The target is the enamine deaminase RidA from Streptomyces.

Target sequence: MERTAVNPVTWSVEMGFNQGEVVSGHTRTLYISGQTAMNADGKPQHDGDMPAQLALSVGNLEAVLGEAGMSLAHLVRLNVYTTDVDLVFQHYGVLAARLGAAGVAPTTTMLGVTRLAIPGQMVELEGTAVA

Starting nanobody, with residues numbered sequentially along the chain: QVQLVESGGGVVQAGGSLRLSCAASGSYVMYLKMAWYRQAPGNVRRLVAAINITGNKINYEDSVRGRFTISRDNAENTVSLQMNSLKPEDTAIYYCNVRYWIIRSGEKADSWGQGTQVTVSS

All structures and binding outcomes described here come from computational prediction, not from measurement.

The first trial changes Ile53 to Pro in the binder's CDR2, where the isoleucine packs against Tyr92, Gly93 and Ala96 of a target helix. Set against the running best, which at this point is the starting design, the variant is at a large predicted disadvantage. No reliable bound arrangement emerges for it. Proline shortens the side chain and constrains the backbone, and either effect could unsettle the loop's fit against the helix.

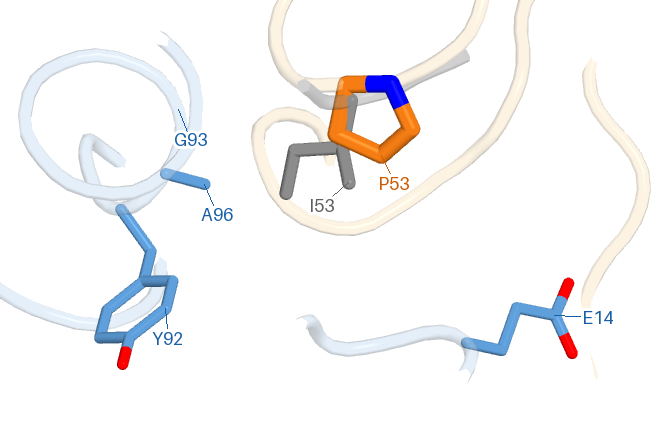
Ile53 to Pro, laid onto the earlier design's pose near target Glu14, Tyr92, Gly93 and Ala96, with the old side chain gray, the new one orange and target residues blue. Here and below, any dashes link polar atoms that lie close in one sampled model; some don't hold up in repeat predictions, and the text doesn't count them.

The second trial changes Arg99 to Leu in CDR3, where the arginine forms a salt bridge with target Glu14. Applied to this binder, the edit yields predicted binding about equivalent to that of the running best. The leucine finds no stable partner and some packing elsewhere is lost, but binder Arg104 gains a salt bridge with target Asp86. The original bridge appears dispensable, perhaps because binder Lys108 also pairs with that glutamate.

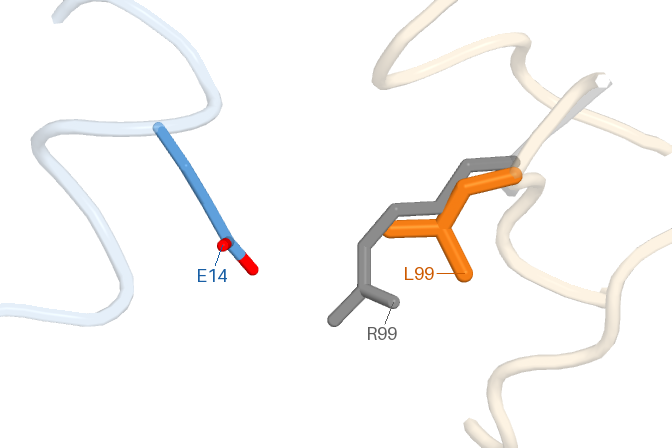
Arg99 to Leu, shown with target Glu14.

The third trial changes Ile103 to Leu, at a CDR3 position that rests on target Phe89. The variant is predicted to be about as good a binder as the running best. Leucine keeps the contact, although binder Trp101 loses its own with the same ring. The two isomers probably offer the phenylalanine much the same hydrophobic surface.

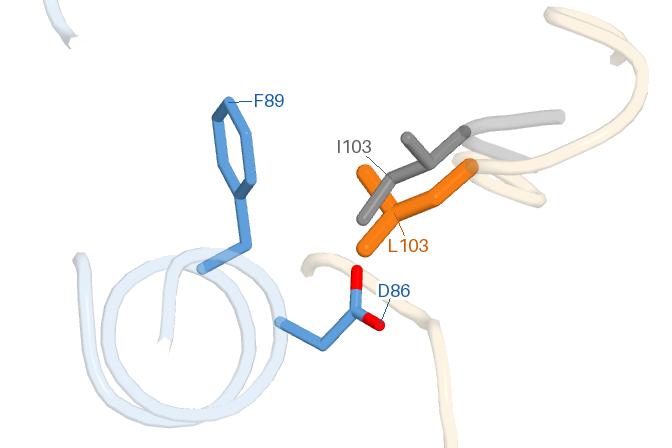
Ile103 to Leu, shown with target Asp86 and Phe89.

The fourth trial combines Gly26 to Thr in CDR1 with Ile103 to Leu. The glycine's backbone hydrogen bonds to target Gln90, and the isoleucine lies on target Phe89. Once both edits are introduced, predicted binding becomes weaker. Thr26 only grazes the glutamine, while Leu103 packs against target Asp86 and Phe89. Since the leucine alone is neutral, the threonine is the likelier cause, its branched side chain perhaps disfavoring the backbone shape that the hydrogen bond requires.

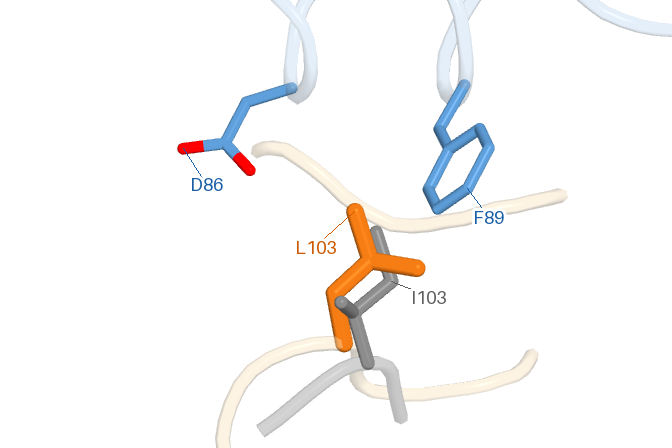
Ile103 to Leu, one of this trial's two edits, shown with target Asp86 and Phe89.

In the fifth trial, Tyr28 to Phe in CDR1 accompanies Arg99 to Tyr. The original tyrosine packs against target Asp86, and the arginine pairs with target Glu14. In the predicted comparison, the advantage goes to the running best. Phe28 still meets the aspartate, but Tyr99 makes no lasting contact. Losing the salt bridge was tolerated with leucine, so the cost may come from aromatic bulk at position 99 or from removing a hydroxyl near the carboxylate at position 28.

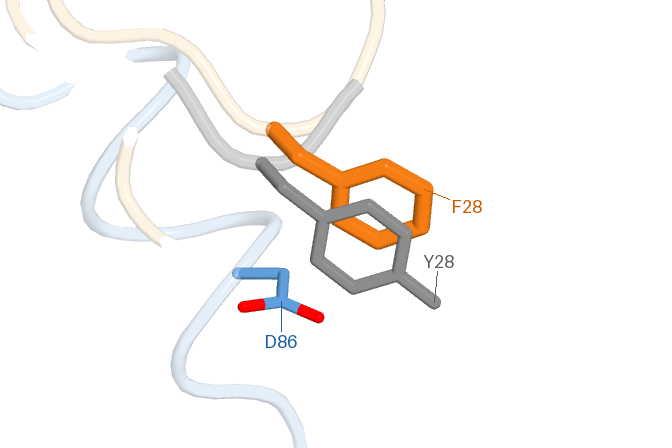
Tyr28 to Phe, shown with target Asp86.

The sixth trial makes Leu32 to Lys in CDR1 and Ile53 to Arg. The leucine packs against target Glu14, and the isoleucine against target Tyr92, Gly93 and Ala96. Together the edits yield a far looser predicted binder, with no dependable placement on the target. Although a lysine might seem suited to the glutamate, both edits put long, charged side chains where nonpolar ones were packed. Poor fit or the cost of burying charge could be responsible, at either position.

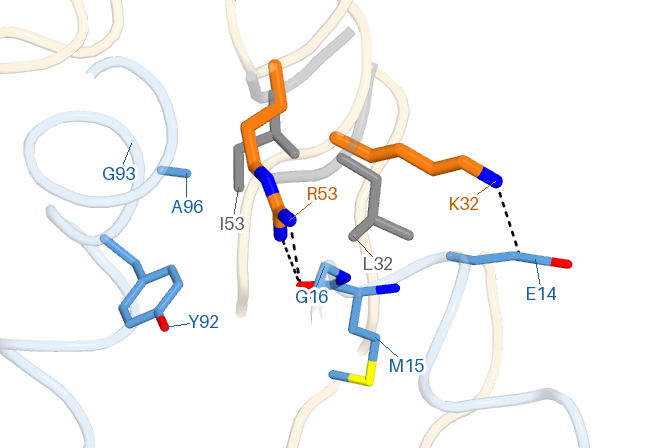
Ile53 to Arg and Leu32 to Lys, shown with target Glu14, Met15, Gly16, Tyr92, Gly93 and Ala96.

The seventh trial changes Thr54 to His in CDR2, where the threonine sits against target Ala96 and Gly100. The variant is expected to bind about as well as the running best. Histidine keeps both contacts and extends to target Gly16. CDR3 gains interactions, while binder framework residues Asn74 and Ala75 give some up. There seems to be room for a larger residue here, although filling it brings no net benefit in this case.

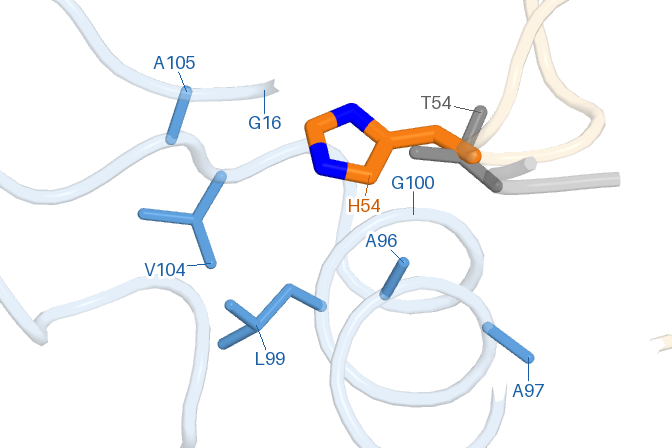
Thr54 to His, shown with target Gly16, Ala96, Gly100 and neighboring residues.

The eighth trial pairs Met30 to Trp in CDR1 with Ile103 to Leu. The methionine lies against target Met15, Phe89 and Tyr92, and the isoleucine shares that phenylalanine. With these edits the binder becomes neither tighter nor weaker in the prediction. Both new residues keep their predecessors' partners. Binder Tyr31 gains packing on target Phe89, while binder Ile53 loses target Tyr92 and Ala96. The hydrophobic patch apparently accepts the larger ring by redistributing contacts.

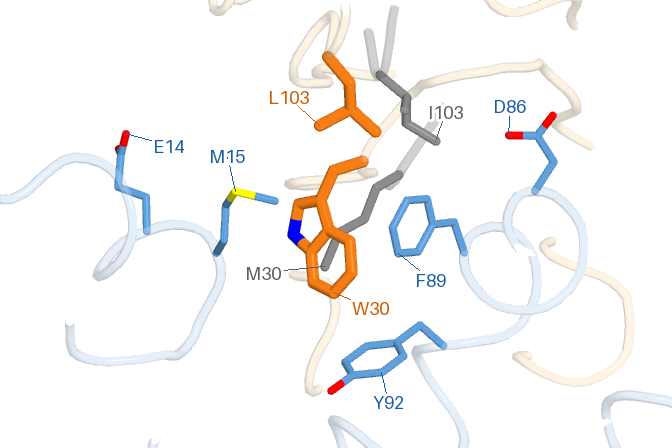
Met30 to Trp and Ile103 to Leu, shown with target Glu14, Met15, Asp86, Phe89 and Tyr92.

The ninth trial makes Tyr28 to Gln and Thr54 to Ile, replacing residues that touch target Asp86 and target Ala96 and Gly100, respectively. Against the running best, the predicted result is roughly a tie. Gln28 hydrogen bonds to target Gln90, and Ile54 packs against target Gly16, Ala96 and Leu99. These gains may be offset nearby, since binder Ile53 shifts toward target Met15 and binder Asn74 loses its hydrogen bond to the backbone of target Gly93.

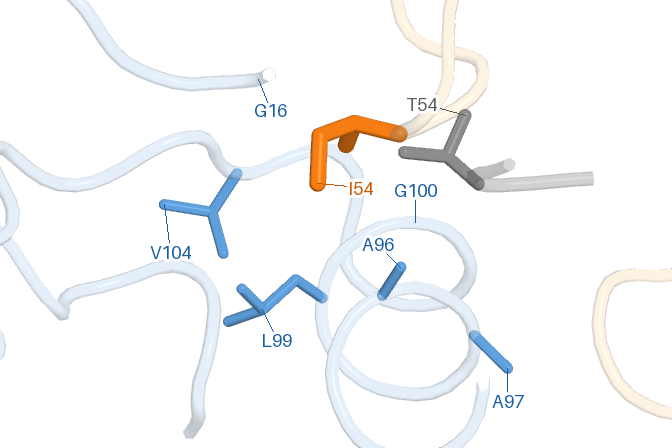
Thr54 to Ile, shown with target Gly16, Ala96, Leu99 and neighboring residues.

The tenth trial alters CDR3 with Trp101 to Val and Lys108 to Tyr. The tryptophan covers target Met15 and Phe89, and the lysine forms a salt bridge with target Glu14. These edits yield a much looser predicted binder, for which no convincing complex is obtained. Valine offers far less hydrophobic surface than tryptophan, and tyrosine cannot supply the lysine's charge. Either loss could matter, and the trial does not separate them.

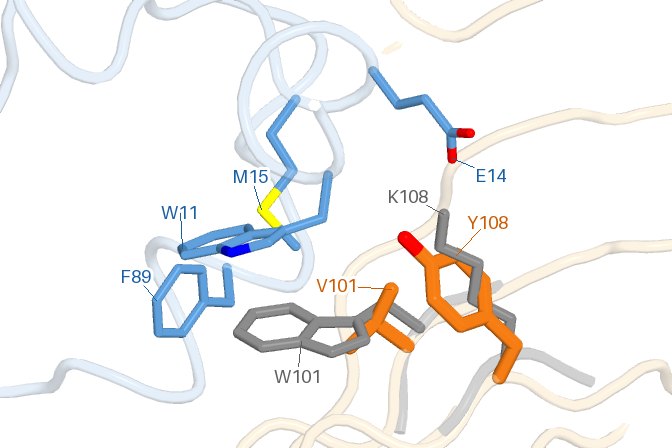
Trp101 to Val and Lys108 to Tyr, shown with target Trp11, Glu14, Met15 and Phe89.

The eleventh trial combines Tyr28 to Ser with Ile53 to Leu. The tyrosine leans on target Asp86, and the isoleucine on target Tyr92, Gly93 and Ala96. This variant is predicted to be a better binder than the running best and replaces it, so both edits carry forward. Ser28 hydrogen bonds to the aspartate, Leu53 packs against target Met15 and Ala96, and binder Ile103 also reaches the aspartate. A small hydroxyl plausibly suits the carboxylate, and leucine's branching may fit between the methionine and alanine, but neither edit can be credited alone.

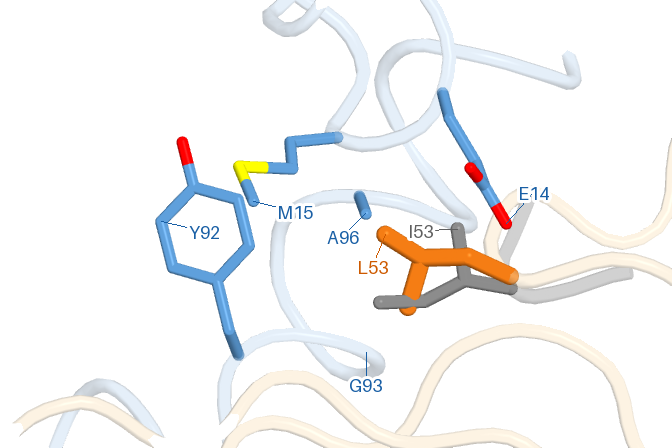
Ile53 to Leu, shown with target Glu14, Met15, Tyr92, Gly93 and Ala96.

The twelfth trial changes Leu53 to Tyr, at the position now packed against target Met15 and Ala96. Once tyrosine is introduced, the binder is predicted to be far weaker, and its position on the target becomes uncertain. The space probably cannot hold a rigid aromatic ring. Together with the proline and arginine variants, this suggests a site that is selective about shape.

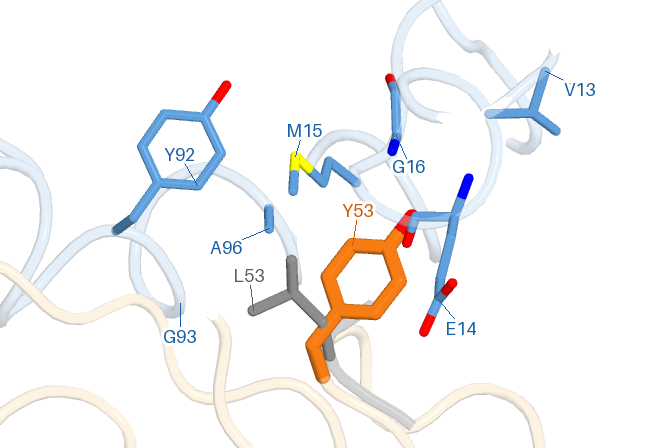
Leu53 to Tyr, shown with target Met15, Tyr92, Ala96 and neighboring residues.

The thirteenth trial changes Thr54 to Lys, again replacing the residue against target Ala96 and Gly100. The predicted comparison with the running best is about even. Lysine retains those contacts, adds target Gly16 and hydrogen bonds to the backbone of target Val104. Binder Asn56 also bonds to the backbone of target Gly100, while binder Ile103 loses target Asp86. The new polar interactions may do little more than repay the cost of ordering a flexible side chain and displacing its water.

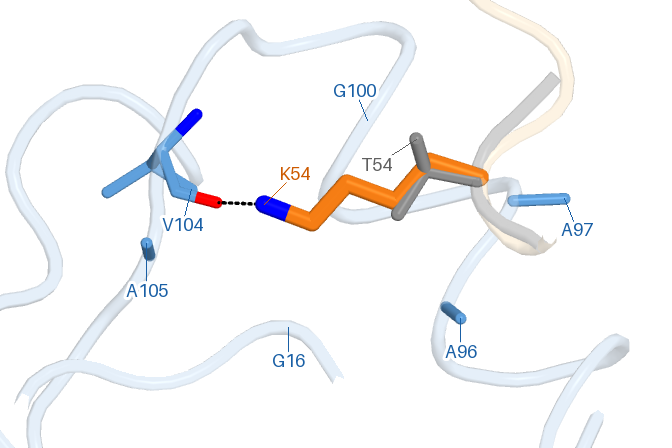
Thr54 to Lys, shown with target Gly16, Ala96, Gly100, Val104 and neighboring residues.

The fourteenth trial changes Asn56 to Gln in CDR2, where the asparagine only brushes target Gly100. Applied to this binder, the edit yields tighter predicted binding, and the variant becomes the running best. Glutamine packs against the glycine. Its extra methylene probably lets the same amide chemistry reach a stretch of helix left exposed by glycine's lack of a side chain.

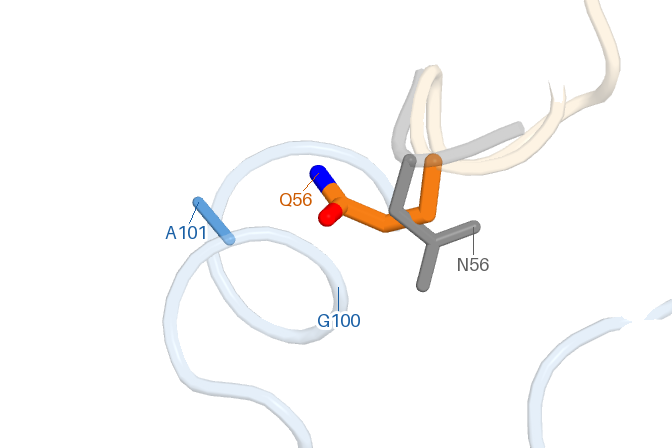
Asn56 to Gln, shown with target Gly100 and Ala101.

The fifteenth trial joins Thr54 to His with Arg99 to Phe. The threonine contacts target Ala96 and Gly100, and the arginine pairs with target Glu14. The variant is predicted to be a far worse binder than the running best. His54 keeps the threonine's partners and hydrogen bonds to the backbone of target Gly16. However, Phe99 has no consistent contact, binder Leu32 loses the glutamate, and binder Ile103 loses target Asp86. Histidine was neutral in an earlier background, so suspicion falls on the phenylalanine, although that edit is not tested alone.

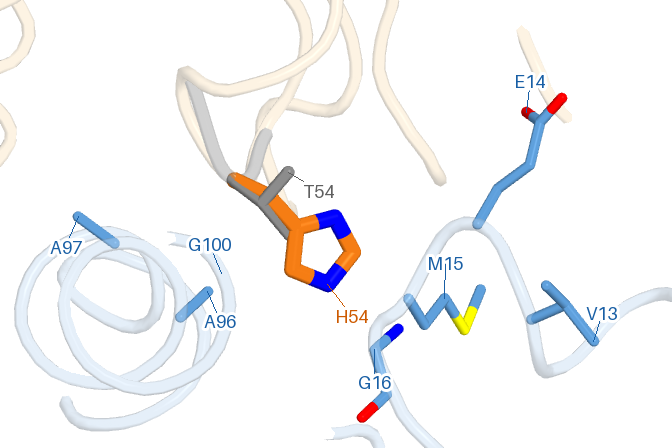
Thr54 to His, shown with target Glu14, Gly16, Ala96, Gly100 and neighboring residues.

The sixteenth trial makes Thr54 to Arg and Ile103 to Pro. The threonine lies against target Ala96 and Gly100, and the isoleucine against target Asp86 and Phe89. Once both are introduced, the binder becomes tighter in the prediction, and this design takes over as the running best. Arg54 hydrogen bonds to the backbones of target Gly16 and Val104 and packs against target Gly16 and Gly100. Pro103 keeps the phenylalanine contact, binder Leu53 gains target Tyr92, and binder Gln56 loses target Gly100. Arginine may bridge backbone groups that histidine and lysine reach only singly, and proline may stiffen CDR3, but their contributions remain unresolved.

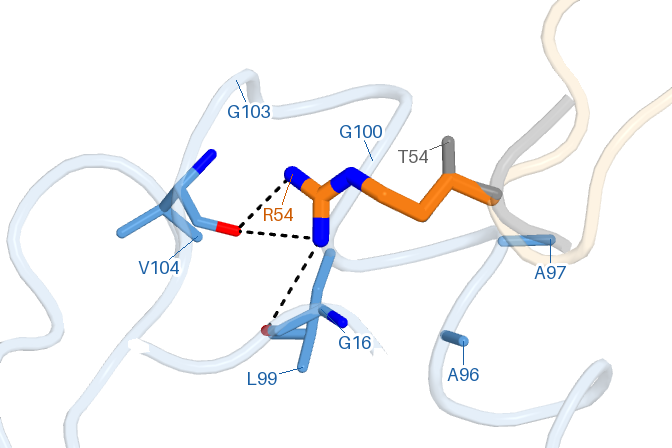
Thr54 to Arg, shown with target Gly16, Gly100, Val104 and neighboring residues.

The seventeenth trial changes Leu53 to Met, where the leucine now packs against target Met15, Tyr92 and Ala96. The predicted advantage lies with the running best. Methionine keeps the same partners, so its own contacts do not explain the decline. Binder Asn74 does lose a backbone hydrogen bond to target His91, which may reflect a small shift caused by the longer, more flexible side chain.

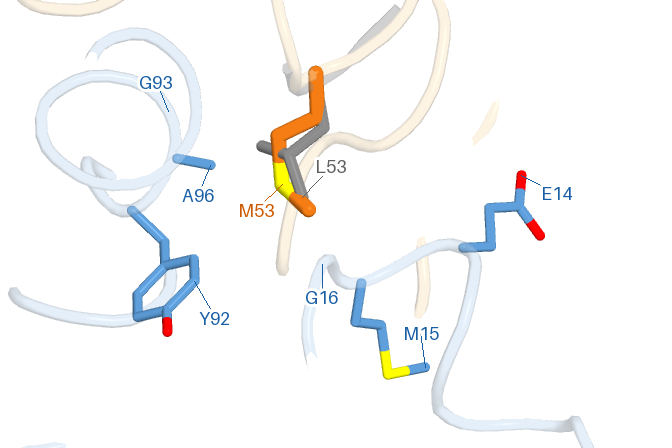
Leu53 to Met, shown with target Met15, Tyr92, Ala96 and neighboring residues.

The best design overall is that of the sixteenth trial, carrying Tyr28 to Ser, Ile53 to Leu, Thr54 to Arg, Asn56 to Gln and Ile103 to Pro. It is predicted to bind far better than the starting nanobody, and its interface is modelled with confidence.

Final sequence: QVQLVESGGGVVQAGGSLRLSCAASGSSVMYLKMAWYRQAPGNVRRLVAAINLRGQKINYEDSVRGRFTISRDNAENTVSLQMNSLKPEDTAIYYCNVRYWIPRSGEKADSWGQGTQVTVSS

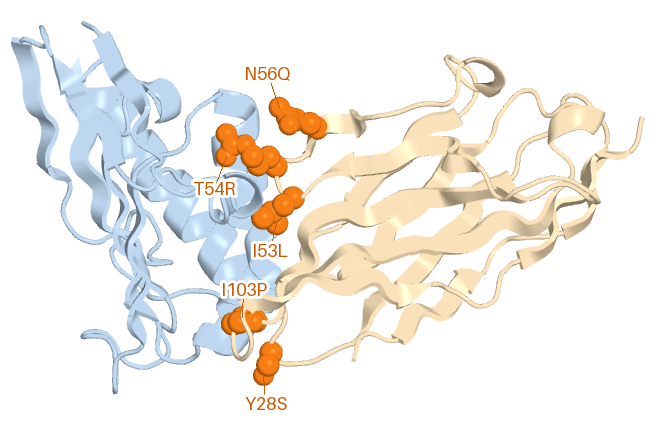
The whole final complex, with the target pale blue, the binder pale orange and the side chains that differ from the start as orange spheres.

Against this target, the predictions favor hydrophobic cover of Met15, Phe89, Tyr92 and Ala96, supplied by binder Met30, Leu53, Trp101 and Pro103. Position 53 appears especially demanding. It does best with a branched aliphatic residue, leucine in the best design, while methionine is worse and variants carrying proline, tyrosine or arginine are far worse. Positions 30 and 103 accept other nonpolar residues more readily.

Around this patch, the predictions favor well-placed polar groups: a small hydroxyl at binder position 28 for target Asp86, and an arginine at position 54 reaching the backbones of target Gly16 and Val104, though each arrived with a second edit. Glutamine is preferred to asparagine at position 56, even if its contact does not persist. Binder framework residues Asn74, Ala75 and Asn77 hydrogen bond along the target helix from Gln90 to Gly93, and glycine seems best retained at binder position 26.

Target Glu14 is met by binder Leu32, Arg99 and Lys108. The arginine can give way to leucine, but both variants with an aromatic residue there fare worse. The predictions also argue against placing charges at binder positions 32 and 53 together, and against giving up Trp101 and Lys108 together. Added contacts alone often leave predicted binding unchanged, so the favored design keeps its close nonpolar fit while making polar contacts at the edges.